A nanobody against an Aquimarina acetyltransferase

The target was a GNAT family N-acetyltransferase from Aquimarina, or possibly one domain of it.

Target sequence: MLQLYKKTAEVDDGIIRNTNEVNLQYISQFLENSIDNGHVLIALIHHKIVGEIHAYTPSIYTFQHILTDITIVVDPNHLKKGIGRKLFELFLEDVKTDVTHIFRIELYTREHNDRNVKFYKSLSFINEGRQKDKIFISNSNLKPHYIWLGSILIINRTHLDFFHLTKKLRFFCRKL

Starting nanobody, numbered sequentially along its chain: EVQLVESGGGLVQAGGSLRLSCVASGIAISTLLMAWYRQPPGNERDWVATIFRDNTQYADSVKGRFTVSRDNAKNTLYLQMNSLEPEDTATYYCWDILRNIWGQGTLVTVSS

The predicted pose of the binder on its target:
Amino acid sequence: MLQLYKKTAEVDDGIIRNTNEVNLQYISQFLENSIDNGHVLIALIHHKIVGEIHAYTPSIYTFQHILTDITIVVDPNHLKKGIGRKLFELFLEDVKTDVTHIFRIELYTREHNDRNVKFYKSLSFINEGRQKDKIFISNSNLKPHYIWLGSILIINRTHLDFFHLTKKLRFFCRKL
Amino acid sequence: EVQLVESGGGLVQAGGSLRLSCVASGIAISTLLMAWYRQPPGNERDWVATIFRDNTQYADSVKGRFTVSRDNAKNTLYLQMNSLEPEDTATYYCWDILRNIWGQGTLVTVSS
């Protein structure tokens, strides 16, 4: 886990944290939060960690239906193998079926990271806005940095009109 | 130096039980994200179980038969294996996921 996160922190626009902020305390803390009050998945190839995704619920009672601080990392040496998409799709499916008190998943990414923004949109995340100058830049005279805010709603786990269209599909998904 | 040493492997008959131990040195096991893996003869390593704090997760093939626990005083992770089947024959490894440290493994052979 530690090396995966260090490699990702060294890549431009990999994660928000720099390499000095990636340590065992950081990793242990997000694992604790995600296991206690969220969800986490790890992807393995030949006993090697090649990807990880996690999110957790804020410790605020009125936010108990939300997963936030979603983070996904893929080993830079295993890019273009669909690992990131597969991890995220499995994560969303797990939340939908097994983390049933969650109705909203939210994330943020650097707006100029077109690859990430396109990726999250392709997973049905919608744009909810942007945050100006949230990221510290040592030269404040440069163009404003924006954070892209995205969310996906898990609505009506038992209410959707999939009853007509998806009655067979709900039955077949239960067999999967 | 951080080391993981597995023990408790051996020959056991189908339906039998065995308890594996993983002793950690150089770190406190109570703070670790730990896993058990197994490598069947001629195959890749397969996930068996994971433990972090009081949270445990199991592969479907071992649920209800295998139990992970730890003894912080002995700095030891355990894998209790019950209702063993020939398909459980493998070398069993413990793994510190955070540091990517593996033990050397202990062989379990389940005869029919």

The site on the target combined the N-terminal residues M1 to L4, a helical face running from L24 to D36, and strands bearing I42, L44, I49, L169 and F171, with H47 in a loop. All structures and effects here were computed, with each effect resting on a model's assessment of the interface, and nothing was measured.

At the start, the nanobody's CDR2 lay against the helical face, CDR3 met the N-terminus and nearby hydrophobic residues, and the framework touched target L44 and H47. Each step altered the nanobody and was compared with the reference, the best design up to that point.

The first step combined Q57→W in CDR2 with I97→L in CDR3, and came out ahead in the prediction. Q57 had made no steady contact, whereas tryptophan rested on target I35 and L169 and hydrogen-bonded to the backbone of K167. Residue 97 kept its backbone bond to target M1 but moved its packing from I49 to F171. Nanobody T31, L33 and T50 also engaged target S28, L31 and F171, respectively. Covering more hydrophobic surface probably helped, though the credit could not be divided. Both substitutions entered the reference.

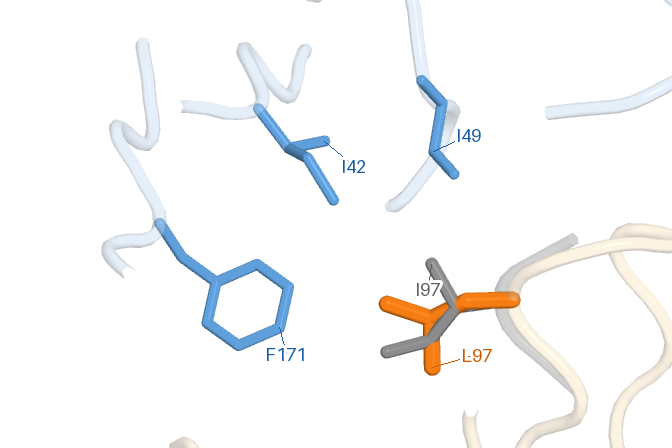
I97→L beside target I42, I49 and F171, with the old side chain gray, the new one orange and target residues blue. These views use one predicted model apiece and draw its polar contacts as dashes; the text counts only contacts that most of the models share.

Next came R53→D in CDR2, and computed binding went down sharply. Arginine had lain against target E32 and formed a salt bridge with it. With aspartate, the model could not place the nanobody confidently. The likely cause was the exchange of an attraction for a repulsion beside an acidic patch. R53 stayed.

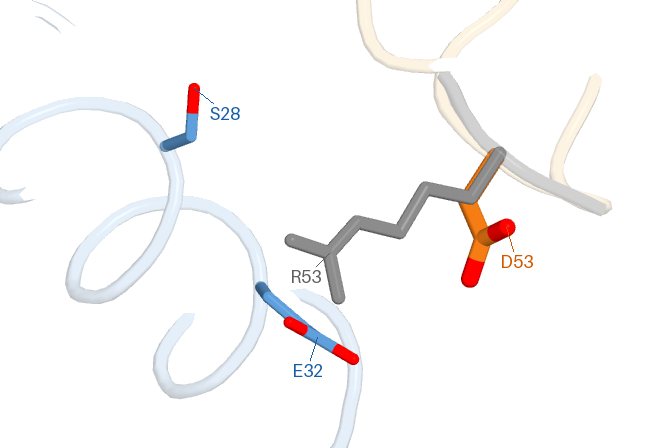
R53→D with target S28 and E32.

L98→F in CDR3 left the prediction essentially level. Phenylalanine preserved the backbone bonds to target M1 and L2, and extended leucine's contact with L24 to I27, S28 and L31. Target S28 traded its hydrogen bond with nanobody T31 for one with R53. The ring evidently fitted, but touching more residues brought no advantage, and the reference kept leucine.

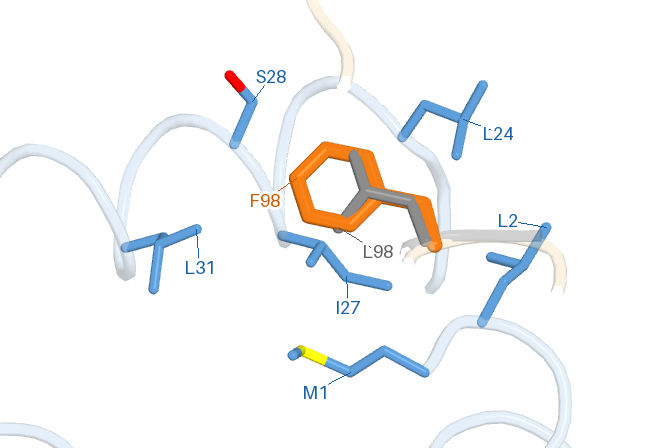
L98→F among target M1, L2, L24, I27, S28 and L31.

The pair W57→E and L98→I was disfavored by the calculation and set aside. Glutamate found no stable partner where tryptophan had met target I35, L169 and K167, and nanobody W47 left target F171. Isoleucine retained the backbone bonds and the L24 contact while adding I27. The contacts cast suspicion on position 57, but this step alone could not separate the two.

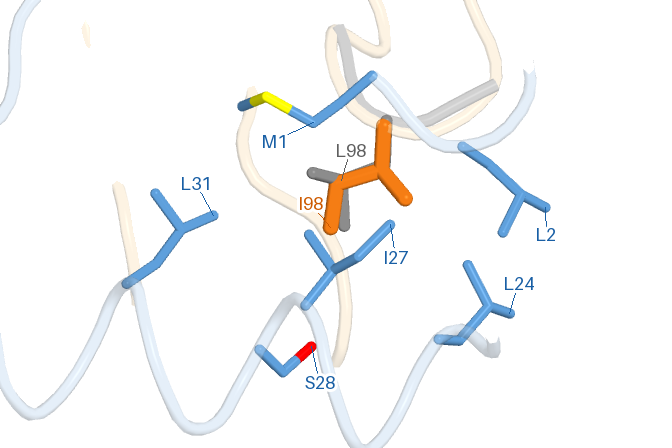
L98→I among target M1, L2, L24, I27, S28 and L31.

With F52→Y in CDR2 and L97→I, the design came out far behind in the prediction. F52 had spanned target S28, L31, E32 and I35; tyrosine held only E32 and I35. Isoleucine kept the M1 bond and F171 contact, but nanobody L33 and L98 slipped off target L31 and L24. The added hydroxyl may have fitted poorly against the helix, or isoleucine's branching may have disturbed CDR3. Neither was kept.

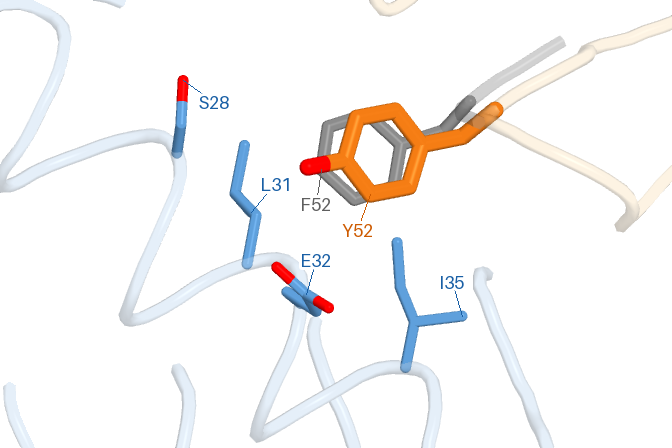
F52→Y against target S28, L31, E32 and I35.

W57→E was then tried alone, and computed binding fell. Glutamate only grazed target K167, K168 and L169, giving up tryptophan's packing and backbone hydrogen bond. The nearby lysines apparently could not compensate for the lost hydrophobic cover. This substitution was thus enough to account for the earlier setback with L98→I, and W57 remained.

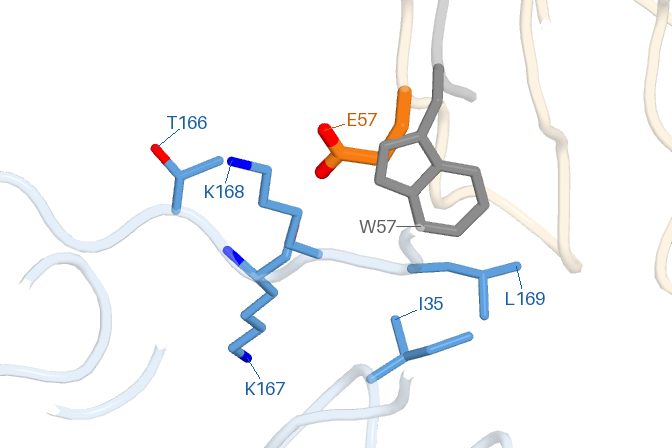
W57→E near target I35, K167, K168 and L169.

The calculation strongly disfavored L97→E. The backbone bond to target M1 survived, but the side chain no longer lay on F171. Nanobody T50 lost F171 too, and L33 lost target L31. A carboxylate was probably costly among target I42, I49 and F171, which offered nothing to replace its surrounding water. Leucine was retained.

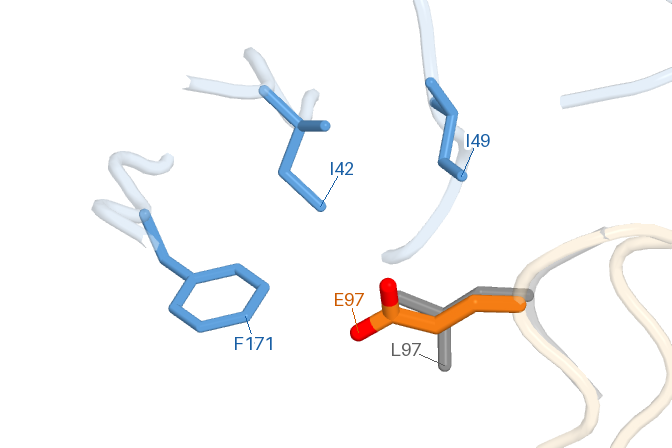
L97→E beside target I42, I49 and F171.

W57→Y came out behind in the prediction. Tyrosine still reached target I35, but not L169 or the K167 backbone. Elsewhere, nanobody Y37 and W95 replaced T50 on target F171, L97 gained I42, and R99 left L24. The smaller ring seemed unable to bridge helix and strand as the indole had, so the reference stood.

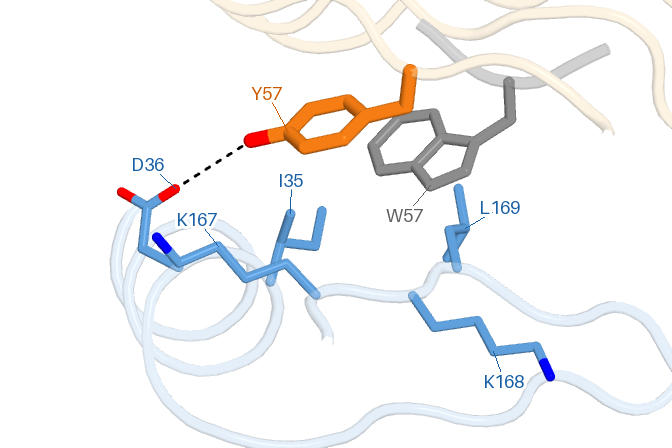
W57→Y near target I35, D36, K167 and L169.

When W57→L was paired with W95→H in CDR3, computed binding dropped steeply. Leucine sat on target L169 and F171, away from I35. W95 had covered target L44 and I49, whereas histidine merely brushed H47. The whole nanobody shifted, gaining a salt bridge from R53 to target D36 but losing contacts of L33 and F52 with the helix. Shrinking both large side chains plausibly unseated it, with each one's share unknown. Both tryptophans stayed.

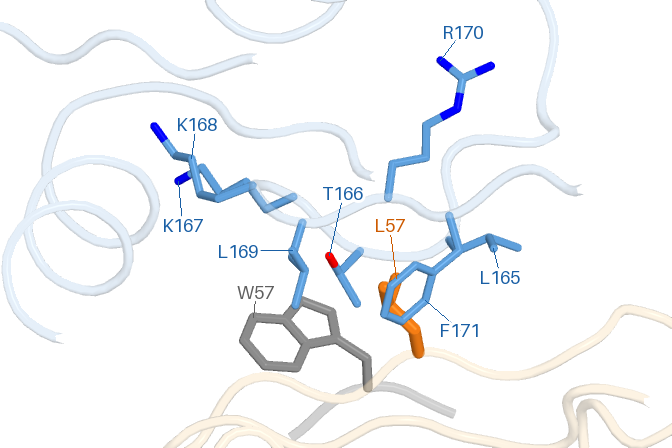
W57→L near target K167, L169 and F171.

W57→D together with R99→V in CDR3 was disfavored in the calculation and discarded. Valine rested on target L24 as arginine had, while aspartate scarcely reached L169 and missed I35. Nanobody L97 and L98 added contacts, but L33 and W47 lost some. The resemblance to glutamate at 57 suggested the same problem, although valine's effect was not isolated.

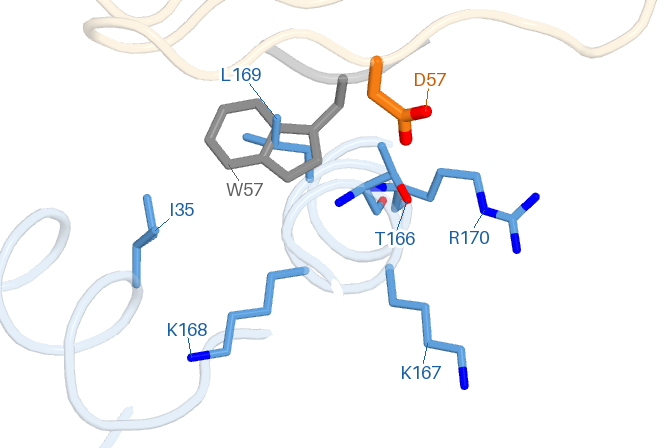
W57→D near target I35, K167, K168 and L169.

For L33→G in CDR1, computed binding went down. Leucine had touched both target L31 on the helix and L169 on the strand, and glycine held neither. Removing the side chain probably left a gap and may have loosened the loop. A new contact between nanobody L97 and target I42 did not make up for it, and L33 was kept.

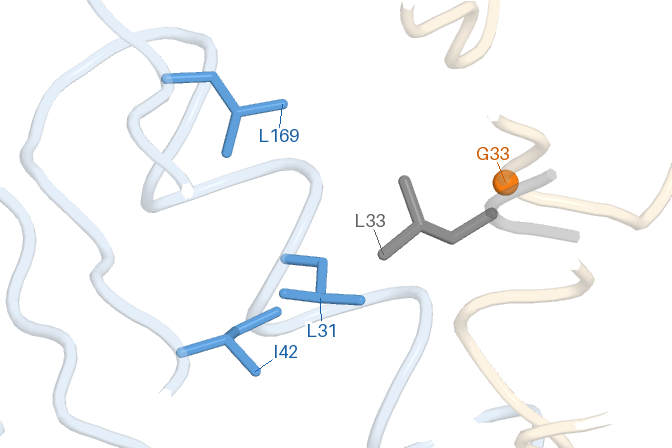
L33→G with target L31, I42 and L169.

Two CDR3 substitutions, L98→I and N100→E, were together favored by the calculation. Isoleucine maintained the backbone bonds to target M1 and L2 and spread from L24 onto I27 and L31. N100 had hardly touched target H47; glutamate hydrogen-bonded to the backbone of M1 and Q3 and lay against I49. Nanobody R99 lost target L24. Backbone NH groups at a chain's start can be good partners for a carboxylate, which may explain the gain, but neither substitution was tested alone. This became the reference.

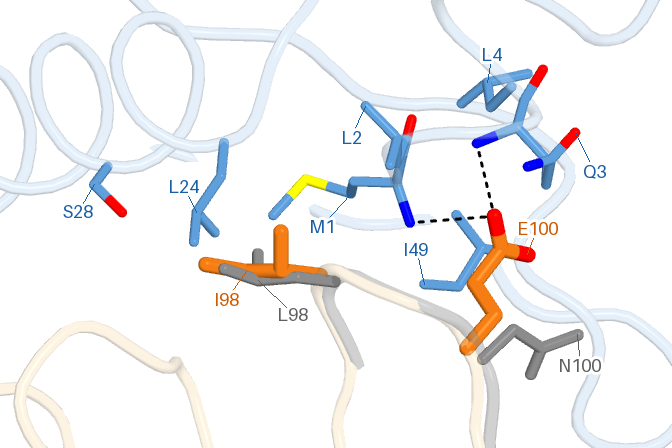
L98→I and N100→E with target M1, L2, Q3, L24 and I49.

L32→S in CDR1 came out ahead in the prediction. Leucine had packed against target L24, which serine only skimmed, while nanobody I98 gained packing on target L2. The smaller residue may have let CDR3 settle more closely, though the contacts did not clearly explain the result. S32 was carried forward.

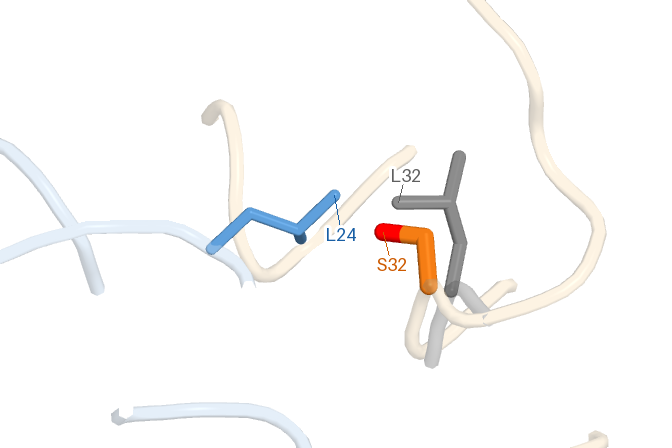
L32→S beside target L24.

W57→Y, tried on this updated reference, was disfavored by the calculation. Here tryptophan touched target I35 and L169 without the K167 hydrogen bond, and tyrosine kept only L169. Nanobody E100 added a bond to the target L2 backbone. In each background tyrosine had held just one side of the patch, suggesting that tryptophan's breadth mattered. W57 stayed.

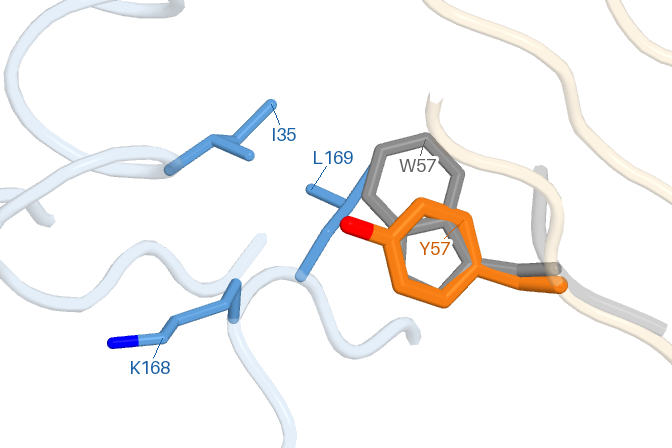
W57→Y with target I35, K168 and L169.

T31→S in CDR1 with N55→R in CDR2 left computed binding about the same. Serine preserved the backbone hydrogen bond to target S28. Arginine exchanged asparagine's packing on target I35 for a salt bridge with D36, and nanobody E100 gained a bond to the L2 backbone. An exposed salt bridge may have been worth no more than the packing it replaced. Neither substitution was adopted.

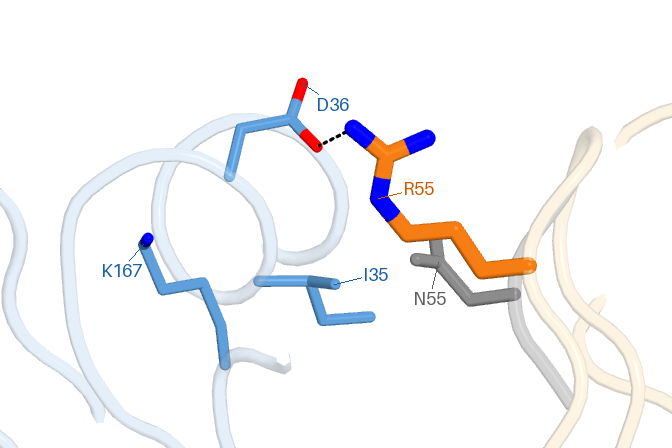
N55→R near target I35, D36 and K167.

The best design overall carried L32→S, Q57→W, I97→L, L98→I and N100→E. It came out far ahead of the start in the prediction, with a confidently modelled interface.

Final sequence: EVQLVESGGGLVQAGGSLRLSCVASGIAISTSLMAWYRQPPGNERDWVATIFRDNTWYADSVKGRFTVSRDNAKNTLYLQMNSLEPEDTATYYCWDLIREIWGQGTLVTVSS

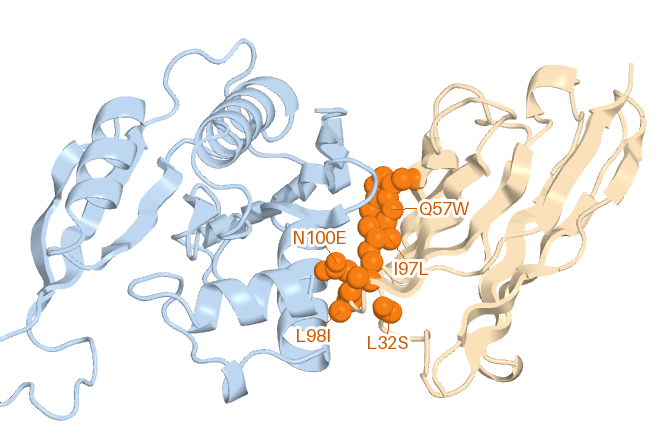
The final complex, with the target pale blue, the nanobody pale orange and side chains that differ from the start as orange spheres.

For this target, the predictions favored broad hydrophobic cover with a few well-placed polar groups. On the nanobody, that meant tryptophan at 57 spanning target I35 and L169, leucine at 33 between L31 and L169, leucine at 97 on F171, and a positive R53 facing E32. F52 on the helix and W95 over L44 and I49 also looked worth keeping, though each was changed only within a pair. CDR3 held the target's N-terminus through backbone bonds, and the favored combination there was a hydrophobic I98 toward L24, I27 and L31 with an acidic E100 near M1. Position 32 did better with a small serine than with leucine.

The predictions argued against acidic residues at nanobody positions 53, 57 and 97, a smaller ring at 57, and removing the side chain at 33. Extra bulk at 98 and a further salt bridge from 55 showed no computed benefit in the designs that carried them.